Mutating a minibinder against a Streptomyces lectin domain

The starting design is an 81-residue minibinder that rests its first and third helices on strands and loops of the target, a ricin-type beta-trefoil lectin domain protein from an unclassified Streptomyces.

Target sequence: MVRRPVDRAYVKGFCAAALAGALTIGPLVTAPAQAAEDNRIRFKFRDSRSVCLTAYERSNDPLVMERCDGDNARGNWRKIIYSGGGVVMLLQNVASGECLDAESGLAAKAYTSPCDITDSGQHWYYFCDSGSIMAAAWNTVLTGWNDNTVTARAGSNALDDKQRWDRMPAVC

Starting design: MSLEEAIEARFKAFNRAANSDNKDDLKELKKALKKLIKEVEKETGEPIDFDDDEFSDDKEELLARATAIMNEAVLALLRSS

Predicted structure:
């Protein structure tokens, strides 16, 4: 375990500018397994449809679910790690280069917008046990619906089966 | 306790407190917030200025404070790295 030794799938640093005016570029040592695991992530919805979190390439379009496909850039995400432990991250869409975002509130729009580390709606955490993808600032989670739309909602027992996602590749 | 574990504990405690009127769930949320603050201070090297005597026994006030603390913690973590 060497993550920071941070030790799960973590690389500190990014090619973007550092926080408060700079982003940290992570170690250039080859941690290729971790970098590969963090550069093309699918979030598969836990139901029978085999659908994955997907963004259209236009800013502010609502998120959707489409068939999971490692070659569909719209359905794949890059993890950008800003904390030393890798626990809070920005999730960048491979196709658009924009980041996963949520409006504030307990029943909120989920979408993408230009990546901005100061935008609280772009700060995400994935919980391995529950499969929840949490908007950290709002304590809401991505919620998939039968019509393949995705929003951010408070966690609740009534919506529990709509709020679970498997990260591929797995990191737990 | 790791920072990751503290964030998970706070998330779970928040959801339990939000979905119940049980005083024990509020107490668990207060405990989780104190642990989160400690782990964030350990990671960033800077204190988060919250007085735990100010944690309310009112559910809605405690949930609002839990949200404010999480927002401060996330920004501190992102800016310290």
């Amino acid at each position: 375990m060497v993550r920071r030794p941070v030790d799960r799938a973590y690389v500190k640093g990014f090619c973007a500018a550092a926080l408060a005016g700079a982003l940290t570029i992570g170690p250039l040592v080859t941690a290729p397994a971790q970098a590969a695991e963090d550069n093309r992530i699918r979030f598969k919805f836990r139901d029978s449809r085999s659908v994955c979190l997907t963004a259209y390439e236009r800013s502010n379009d609502p998120l959707v679910m489409e068939r999971c496909d490692g070659d569909n850039a719209r359905g794949n995400w890059r993890k950008i790690i800003y904390s030393g432990g890798g626990v809070v991250m920005l999730l960048q869409n491979v196709a658009s280069g924009e980041c996963l975002d949520a409006e504030s509130g307990l029943a909120a729009k989920a979408y993408t917008s230009p990546c901005d580390i100061t935008d609280s709606g772009q700060h995400w955490y994935y919980f391995c046990d529950s499969g929840s993808i949490m908007a950290a600032a709002w304590n809401t989670v991505l919620t998939g619906w039968n019509d393949n739309t995705v929003t951010a909602r408070a966690g609740s027992n009534a919506l529990d089966d709509k709020q679970r996602w498997d990260r591929m590749p797995a990191v737990c | 306790m790791s920072l990751e574990e503290a964030i998970e504990a706070r998330f779970k405690a928040f959801n339990r407190a939000a979905n119940s009127d049980n005083k024990d769930d509020l107490k668990e949320l207060k405990k989780a917030l104190k642990k989160l603050i400690k782990e964030v201070e350990k990671e960033t090297g800077e204190p988060i200025d919250f007085d735990d005597d100010e944690f309310s026994d009112d559910k809605e006030e405690l949930l609002a404070r839990a949200t404010a603390i999480m927002n401060e913690a996330v920004l501190a973590l992102l800016r310290s790295s």

On binder helix 1, L3, E4 and I7 gather around target V87, F11 lies against target F127, M134, N139 and V141, and R10 and N15 hydrogen-bond to target N139. On helix 3, V74 and L78 together cover target Y82, V88, I117 and H123.

All structures here are modelled, so every effect on binding is a prediction rather than a measurement. Each step mutates the reference, meaning the best binder so far.

Step 1. Binder N19 grazes target G155 and S156 from helix 1, while on helix 3 N71 rests on target A137 and L77 brushes target S83. What follows from N19A, N71L and L77A? Result: The variant ranks far worse. It cannot be placed reliably on the target, so the contacts do not reveal which mutation is responsible.

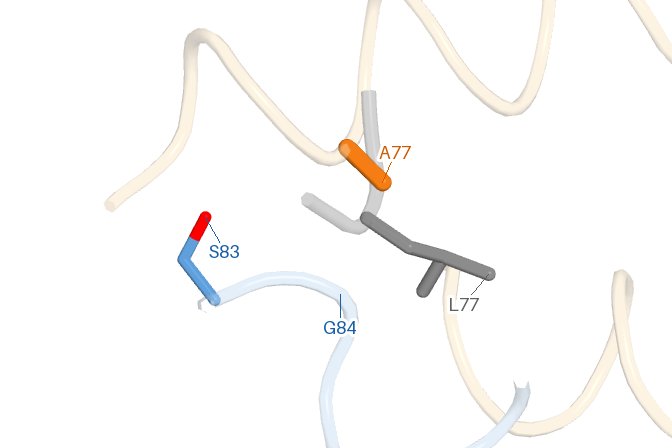
Binder L77A beside target S83 and G84, with the old side chain gray, the new one orange and target residues blue. Throughout, dashed lines are the polar contacts of just the one model drawn; a bond that most other predictions lack is treated as absent in the text.

Step 2. On helix 3, L78 lies against target Y82, I117 and H123. How does L78F fare? Result: It is predicted to be tolerated, with no clear gain, and is not kept. The ring retains target Y82 and H123 and trades I117 for L90, which may be an even exchange of hydrophobic contacts.

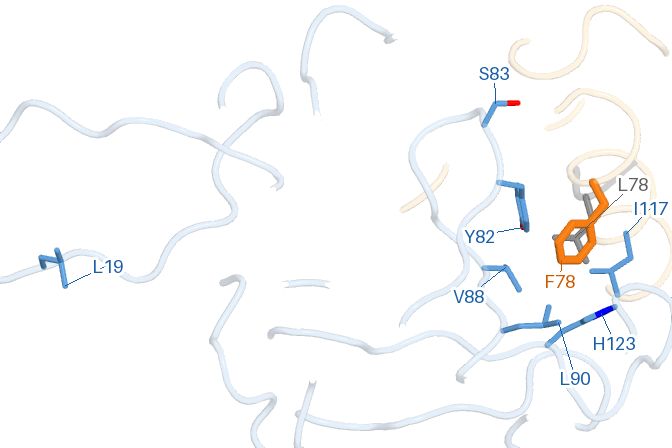
Binder L78F among target Y82, V88, L90, I117 and H123.

Step 3. N19 only skims target G155 and S156, and L75 on helix 3 just reaches target H123. What do N19L and L75E do? Result: The pair is expected to reduce affinity, and no dependable binding pose emerges. A carboxylate beside a largely hydrophobic patch could be costly, but neither mutation is tested alone.

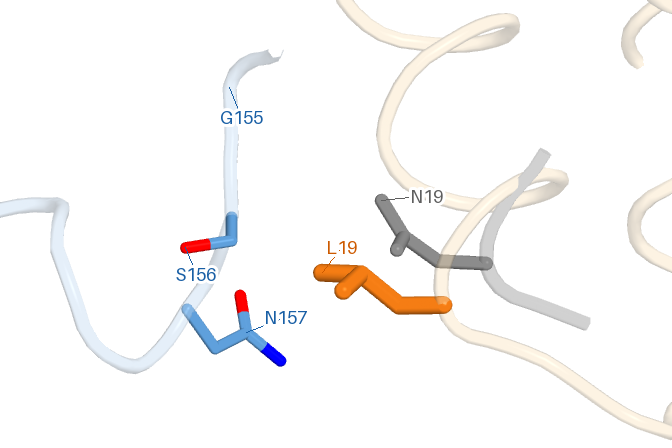
Binder N19L near target G155, S156 and N157.

Step 4. With L75 at the fringe of target H123, what is the effect of L75M? Result: The ranking is essentially unchanged, and leucine stays. Methionine touches that histidine just as lightly, and binder S81 gains packing against target Y82. A flexible hydrophobic substitute seems acceptable here.

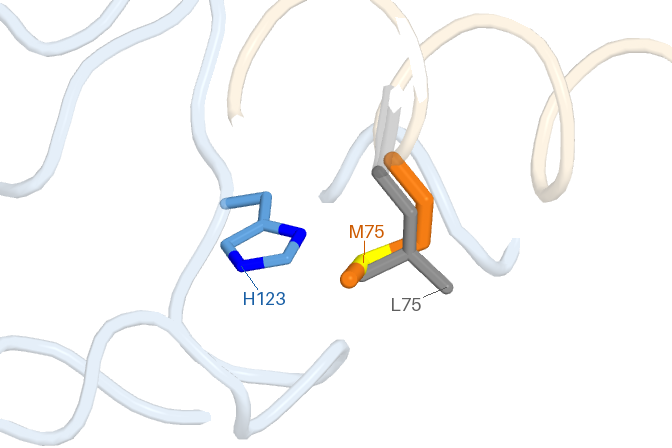
Binder L75M next to target H123.

Step 5. L3 meets target V87 near the start of helix 1, and M70 covers target A136 from helix 3. How do L3N and M70R compare with the reference? Result: They are predicted to be severely damaging, and the binder's position becomes uncertain. Both put polar groups against nonpolar target side chains, so either could be at fault.

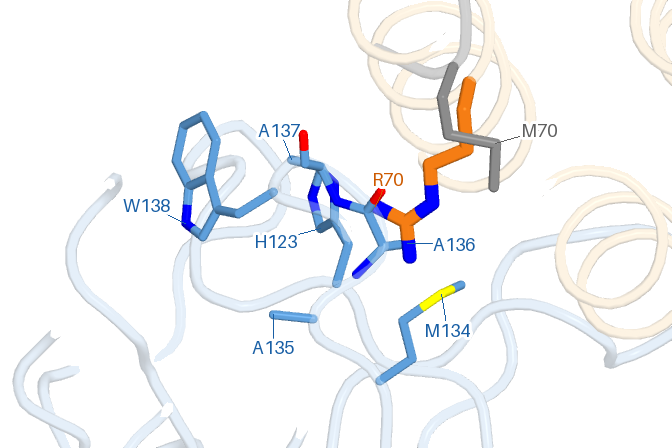
Binder M70R, overlaid on the reference pose, with target H123, M134, A136, A137 and W138.

Step 6. R10 on helix 1 hydrogen-bonds to target N139. What happens with R10N? Result: This design is predicted to bind worse. Asparagine hardly reaches target N139, which also loses its packing with binder F11 and its hydrogen bond with binder N15. New contacts elsewhere, with target A136, W138 and S156, do not compensate. The side chain is probably too short to hold this loop.

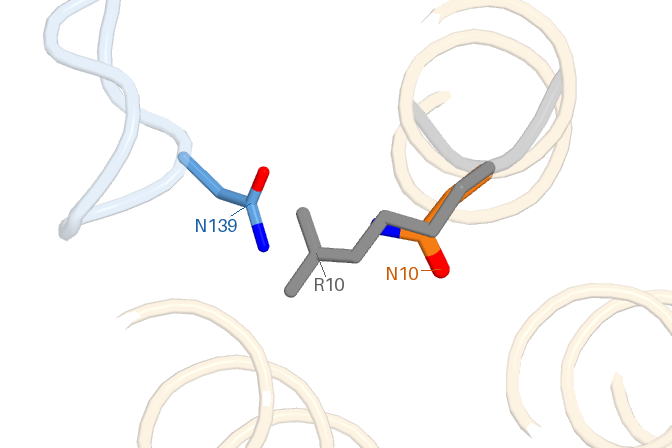
Binder R10N facing target N139.

Step 7. On helix 1, E8 touches target F127 near the like-charged D129, and F11 contacts target F127, M134, N139 and V141. On helix 3, R79 grazes target T118. What comes of E8D, F11L and R79K? Result: The combination ranks worse and has no reliable pose. Losing the broad aromatic surface of F11 is a plausible cause, though the other mutations may contribute.

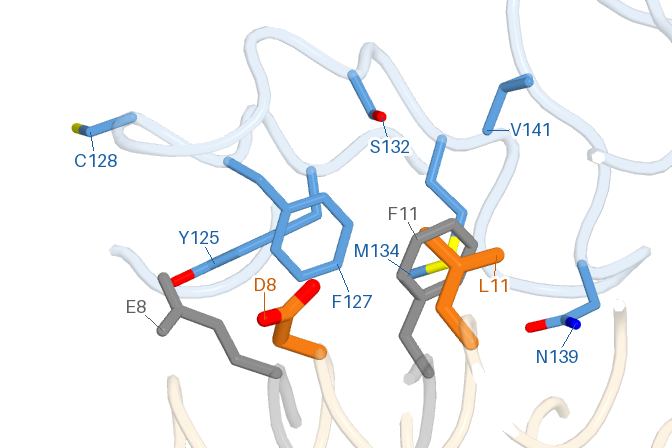
Binder F11L and E8D with target Y125, F127, M134, N139 and V141.

Step 8. F14 on helix 1 leans on target N139. On helix 3, T67 skims target A137 and L78 meets target Y82, I117 and H123. How do F14Y, T67N and L78F fare together? Result: They are expected to enhance affinity greatly, and this design becomes the reference. Y14 stays on target N139, N67 settles against target A137 as binder N71 leaves it, and F78 adds target V88 and L90 to the leucine's contacts. Fuller packing along helix 3 may explain the gain, but L78F alone is neutral in step 2, so no single mutation earns the credit.

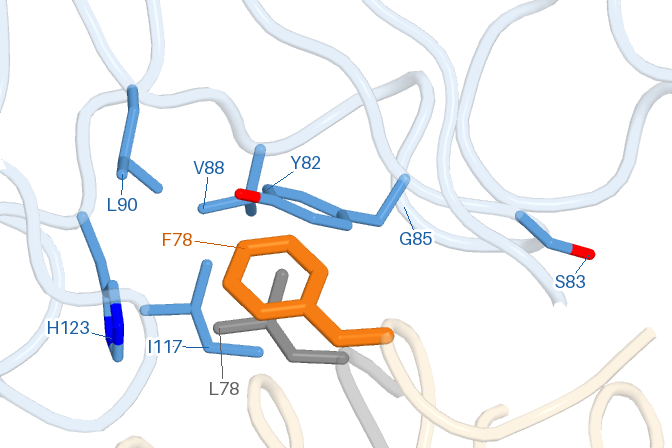
Binder L78F with target Y82, G85, V88, L90, I117 and H123.

Step 9. Binder E8 rests on target F127, and binder N67 on target A137. What do E8K and N67G bring? Result: The variant is predicted to bind far worse. K8 keeps target F127 and forms a salt bridge with target D129, but G67 makes no lasting contact and binder E4 loses target V87. Glycine removes a side chain and tends to destabilize helices, which probably outweighs the new charge pair.

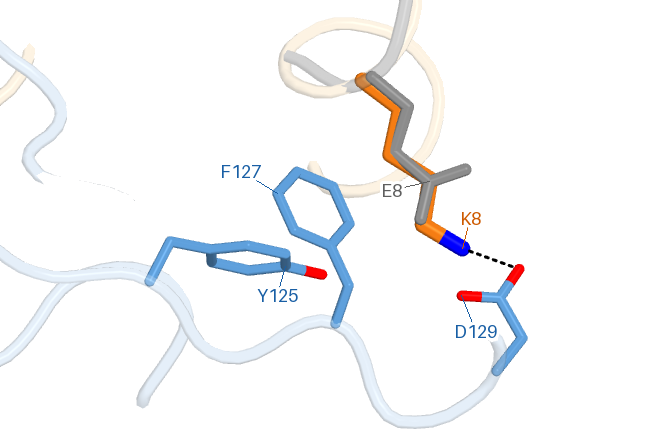
Binder E8K near target Y125, F127 and D129.

Step 10. I7 on helix 1 sits against target V87 and Y125, while L75 lightly touches target I117, T118 and H123. Where do I7M and L75I rank? Result: They rank far worse. M7 keeps only target Y125 and I75 has no persistent contact, although binder S81 gains packing and a hydrogen bond with target Y82. Both mutations preserve hydrophobicity, so side-chain shape is the likelier problem.

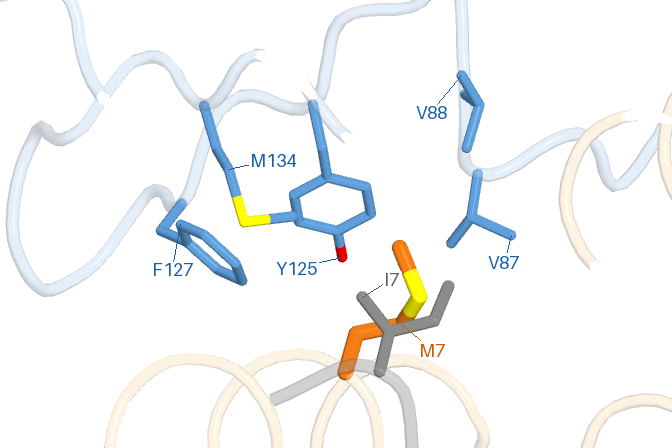
Binder I7M among target V87, V88, Y125, F127 and M134.

Step 11. F11 covers target F127, M134, N139 and V141, with a backbone hydrogen bond to that asparagine. M70 contacts target A136, and L75 brushes target I117, T118 and H123. What is predicted for F11L, M70I and L75T? Result: The set is predicted to be highly damaging, with no trustworthy pose. F11L again features in a losing design, which suggests that the ring matters without proving it.

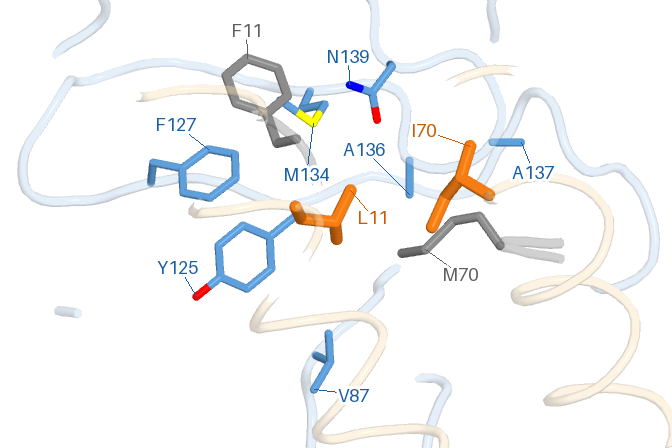
Binder F11L and M70I with target F127, M134, A136 and N139.

Step 12. Given that I7 contacts target V87 and Y125, what does I7F do alone? Result: It is expected to reduce affinity sharply. The ring keeps target V87 but exchanges Y125 for V88, and binder F11 loses its backbone hydrogen bond to target N139. Together with step 10, this suggests that compact, branched isoleucine fits better than a longer or bulkier residue.

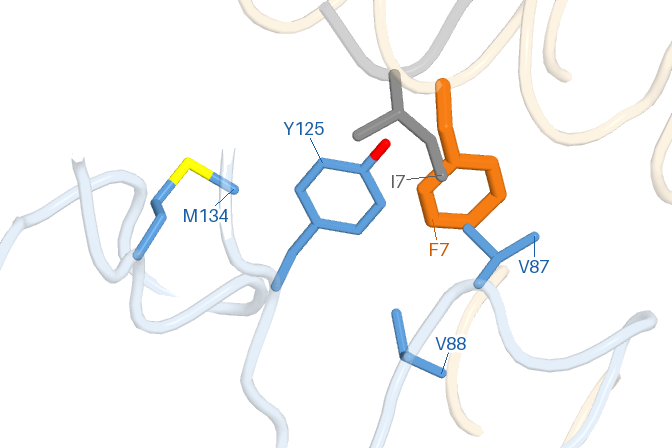
Binder I7F beside target V87, V88, Y125 and M134.

Step 13. In the reference, N71 hydrogen-bonds to target S120. How does N71R fare? Result: It is predicted to be advantageous and is carried forward. R71 lies along target S120, A137 and W138 and hydrogen-bonds to the backbone of target A137. Binder S81 gains packing with target Y82, while binder F11 loses its backbone bond to target N139. Arginine's long chain and polar tip probably suit these loops by offering both packing and hydrogen bonding.

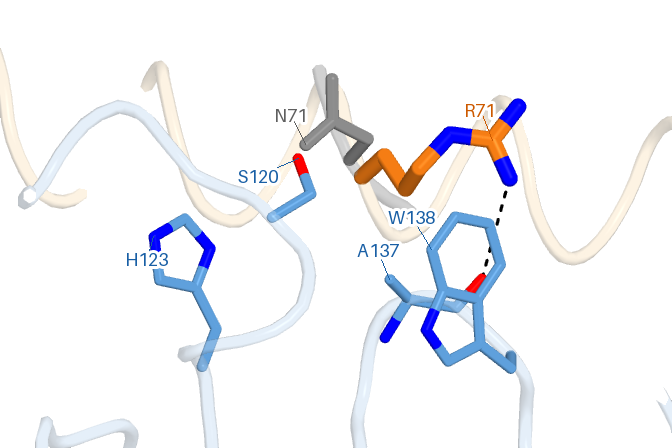
Binder N71R with target S120, H123, A137 and W138.

Step 14. R10 and N15 on helix 1 both hydrogen-bond to target N139, and N15 also touches target G155. What follows from R10Q and N15T? Result: The design is predicted to bind better and becomes the reference. Q10 preserves its hydrogen bond, T15 keeps only the packing, and binder N19 now bonds to the backbone of target G155. Binder R71 loses its bond to target A137, and binder S81 its packing with target Y82. Glutamine seems to have the reach that asparagine lacks in step 6, though the gain belongs to the pair.

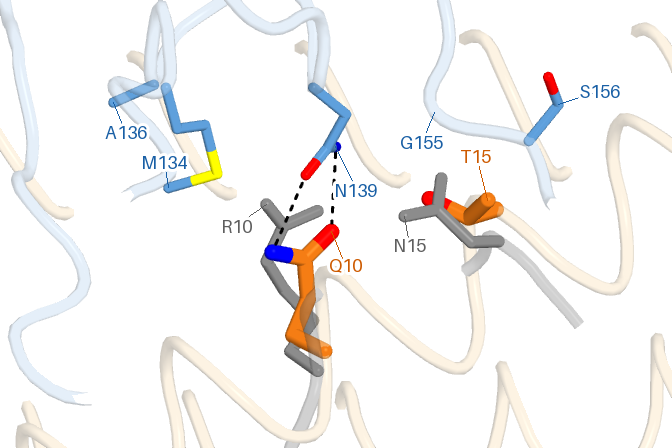
Binder N15T and R10Q near target M134, N139, G155 and S156.

Step 15. E4 on helix 1 touches target V87, and F78 nestles among target Y82, G85, V88, L90, I117 and H123. What do E4V and F78Y do? Result: Together they rank worse. V4 still meets target V87, but Y78 retains only target Y82 and I117. Binder L3 loses target V87, and binder L75 loses target H123. The added hydroxyl may fit poorly in this mostly nonpolar pocket.

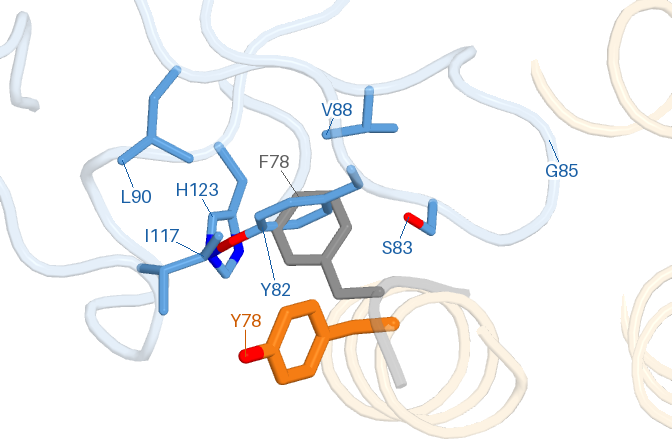
Binder F78Y among target Y82, V88, L90, I117 and H123.

Step 16. E8 contacts target Y125 and F127, hydrogen-bonding to the tyrosine. Y14 rests on target N139, and V74 on target V88 and H123. How do E8K, Y14F and V74T compare? Result: They rank about level with the reference, which stays. K8 keeps the packing without the hydrogen bond, F14 adds target L106, and T74, similar in shape to valine, adds a hydrogen bond to target H123. Helix 3 also gains target M89 and T118, while binder I7 loses target Y125, so the effects may cancel. Tolerance of E8K here points toward N67G as the problem in step 9.

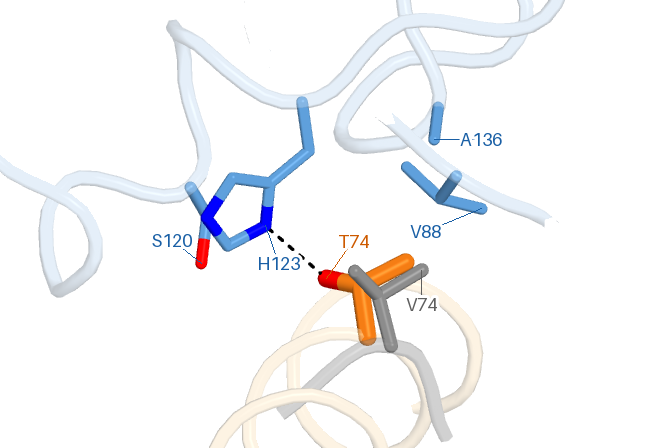
Binder V74T with target V88, S120, H123 and A136.

Step 17. E4 lies against target V87, and the binder's terminal S81 against target S83. What happens with E4D and S81A? Result: Predicted affinity holds about steady, and neither is kept. Both contacts persist, and D4 hydrogen-bonds to target Y125 as binder E8 lets go of it. Binder I7 gains target V87, and binder F78 gains target S83. One acidic residue appears to stand in for the other.

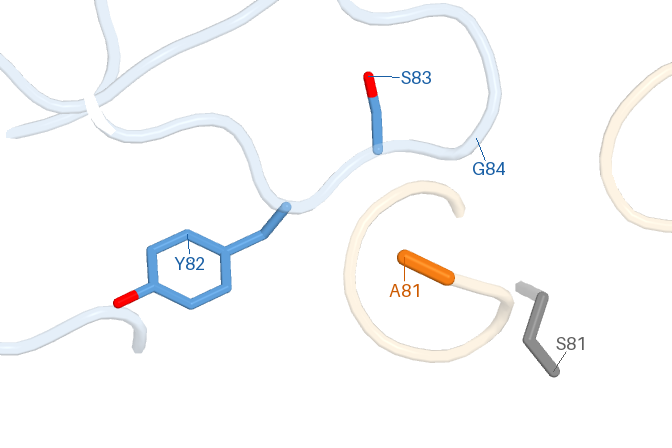
Binder S81A beside target Y82, S83 and G84.

Step 18. Binder E4, L75 and S81 contact target V87, H123 and S83, respectively. What is the effect of E4D, L75M and S81A? Result: The mutations are predicted to be tolerated without benefit, so the reference stands. D4 leaves target V87 and again replaces binder E8 at target Y125, M75 shifts to target T118, and A81 only grazes target Y82. These peripheral contacts seem interchangeable.

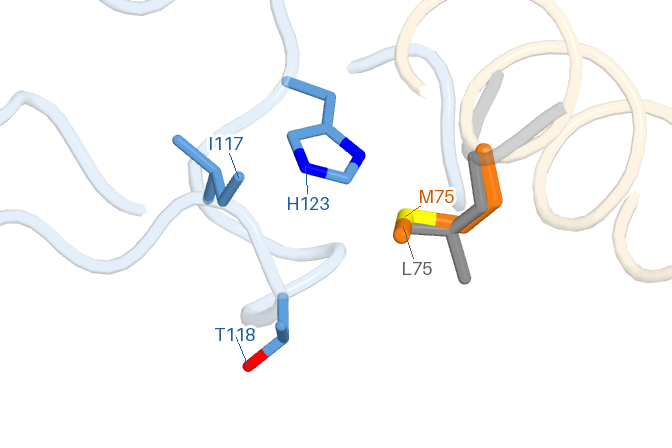
Binder L75M near target I117, T118 and H123.

The best design overall comes from step 14. It carries R10Q, F14Y, N15T, T67N, N71R and L78F, ranks far better than the start, and has a confidently predicted interface.

Final design: MSLEEAIEAQFKAYTRAANSDNKDDLKELKKALKKLIKEVEKETGEPIDFDDDEFSDDKEELLARANAIMREAVLALFRSS

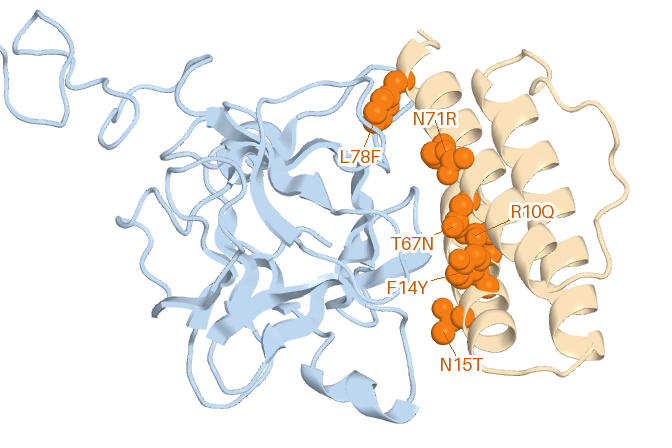
The final complex, with the target pale blue, the binder pale orange and side chains that differ from the start as orange spheres.

On binder helix 1, the predictions favor isoleucine at 7, beside target V87 and Y125, and probably phenylalanine at 11, against target F127, M134 and V141. Position 10 suits a polar side chain long enough to reach target N139, with glutamine ranking best when paired with threonine at 15. Either tyrosine or phenylalanine appears to serve at 14.

On helix 3, they favor asparagine at 67 and arginine at 71 against target A137 and W138, with methionine retained at 70 over target A136. Valine or threonine at 74 meets target V88 and H123. Phenylalanine at 78 fills the hydrophobic pocket around target Y82, V88, L90 and I117, although it shows a gain only alongside other mutations.

The predictions argue most directly against phenylalanine at 7 and asparagine at 10. Combined mutations also cast doubt on methionine at 7, leucine at 11, glycine at 67, tyrosine at 78, and polar or charged residues at 3, 70 and 75. Conservative swaps at the edges, such as E4D, L75M and S81A, rearrange contacts with little effect on predicted binding.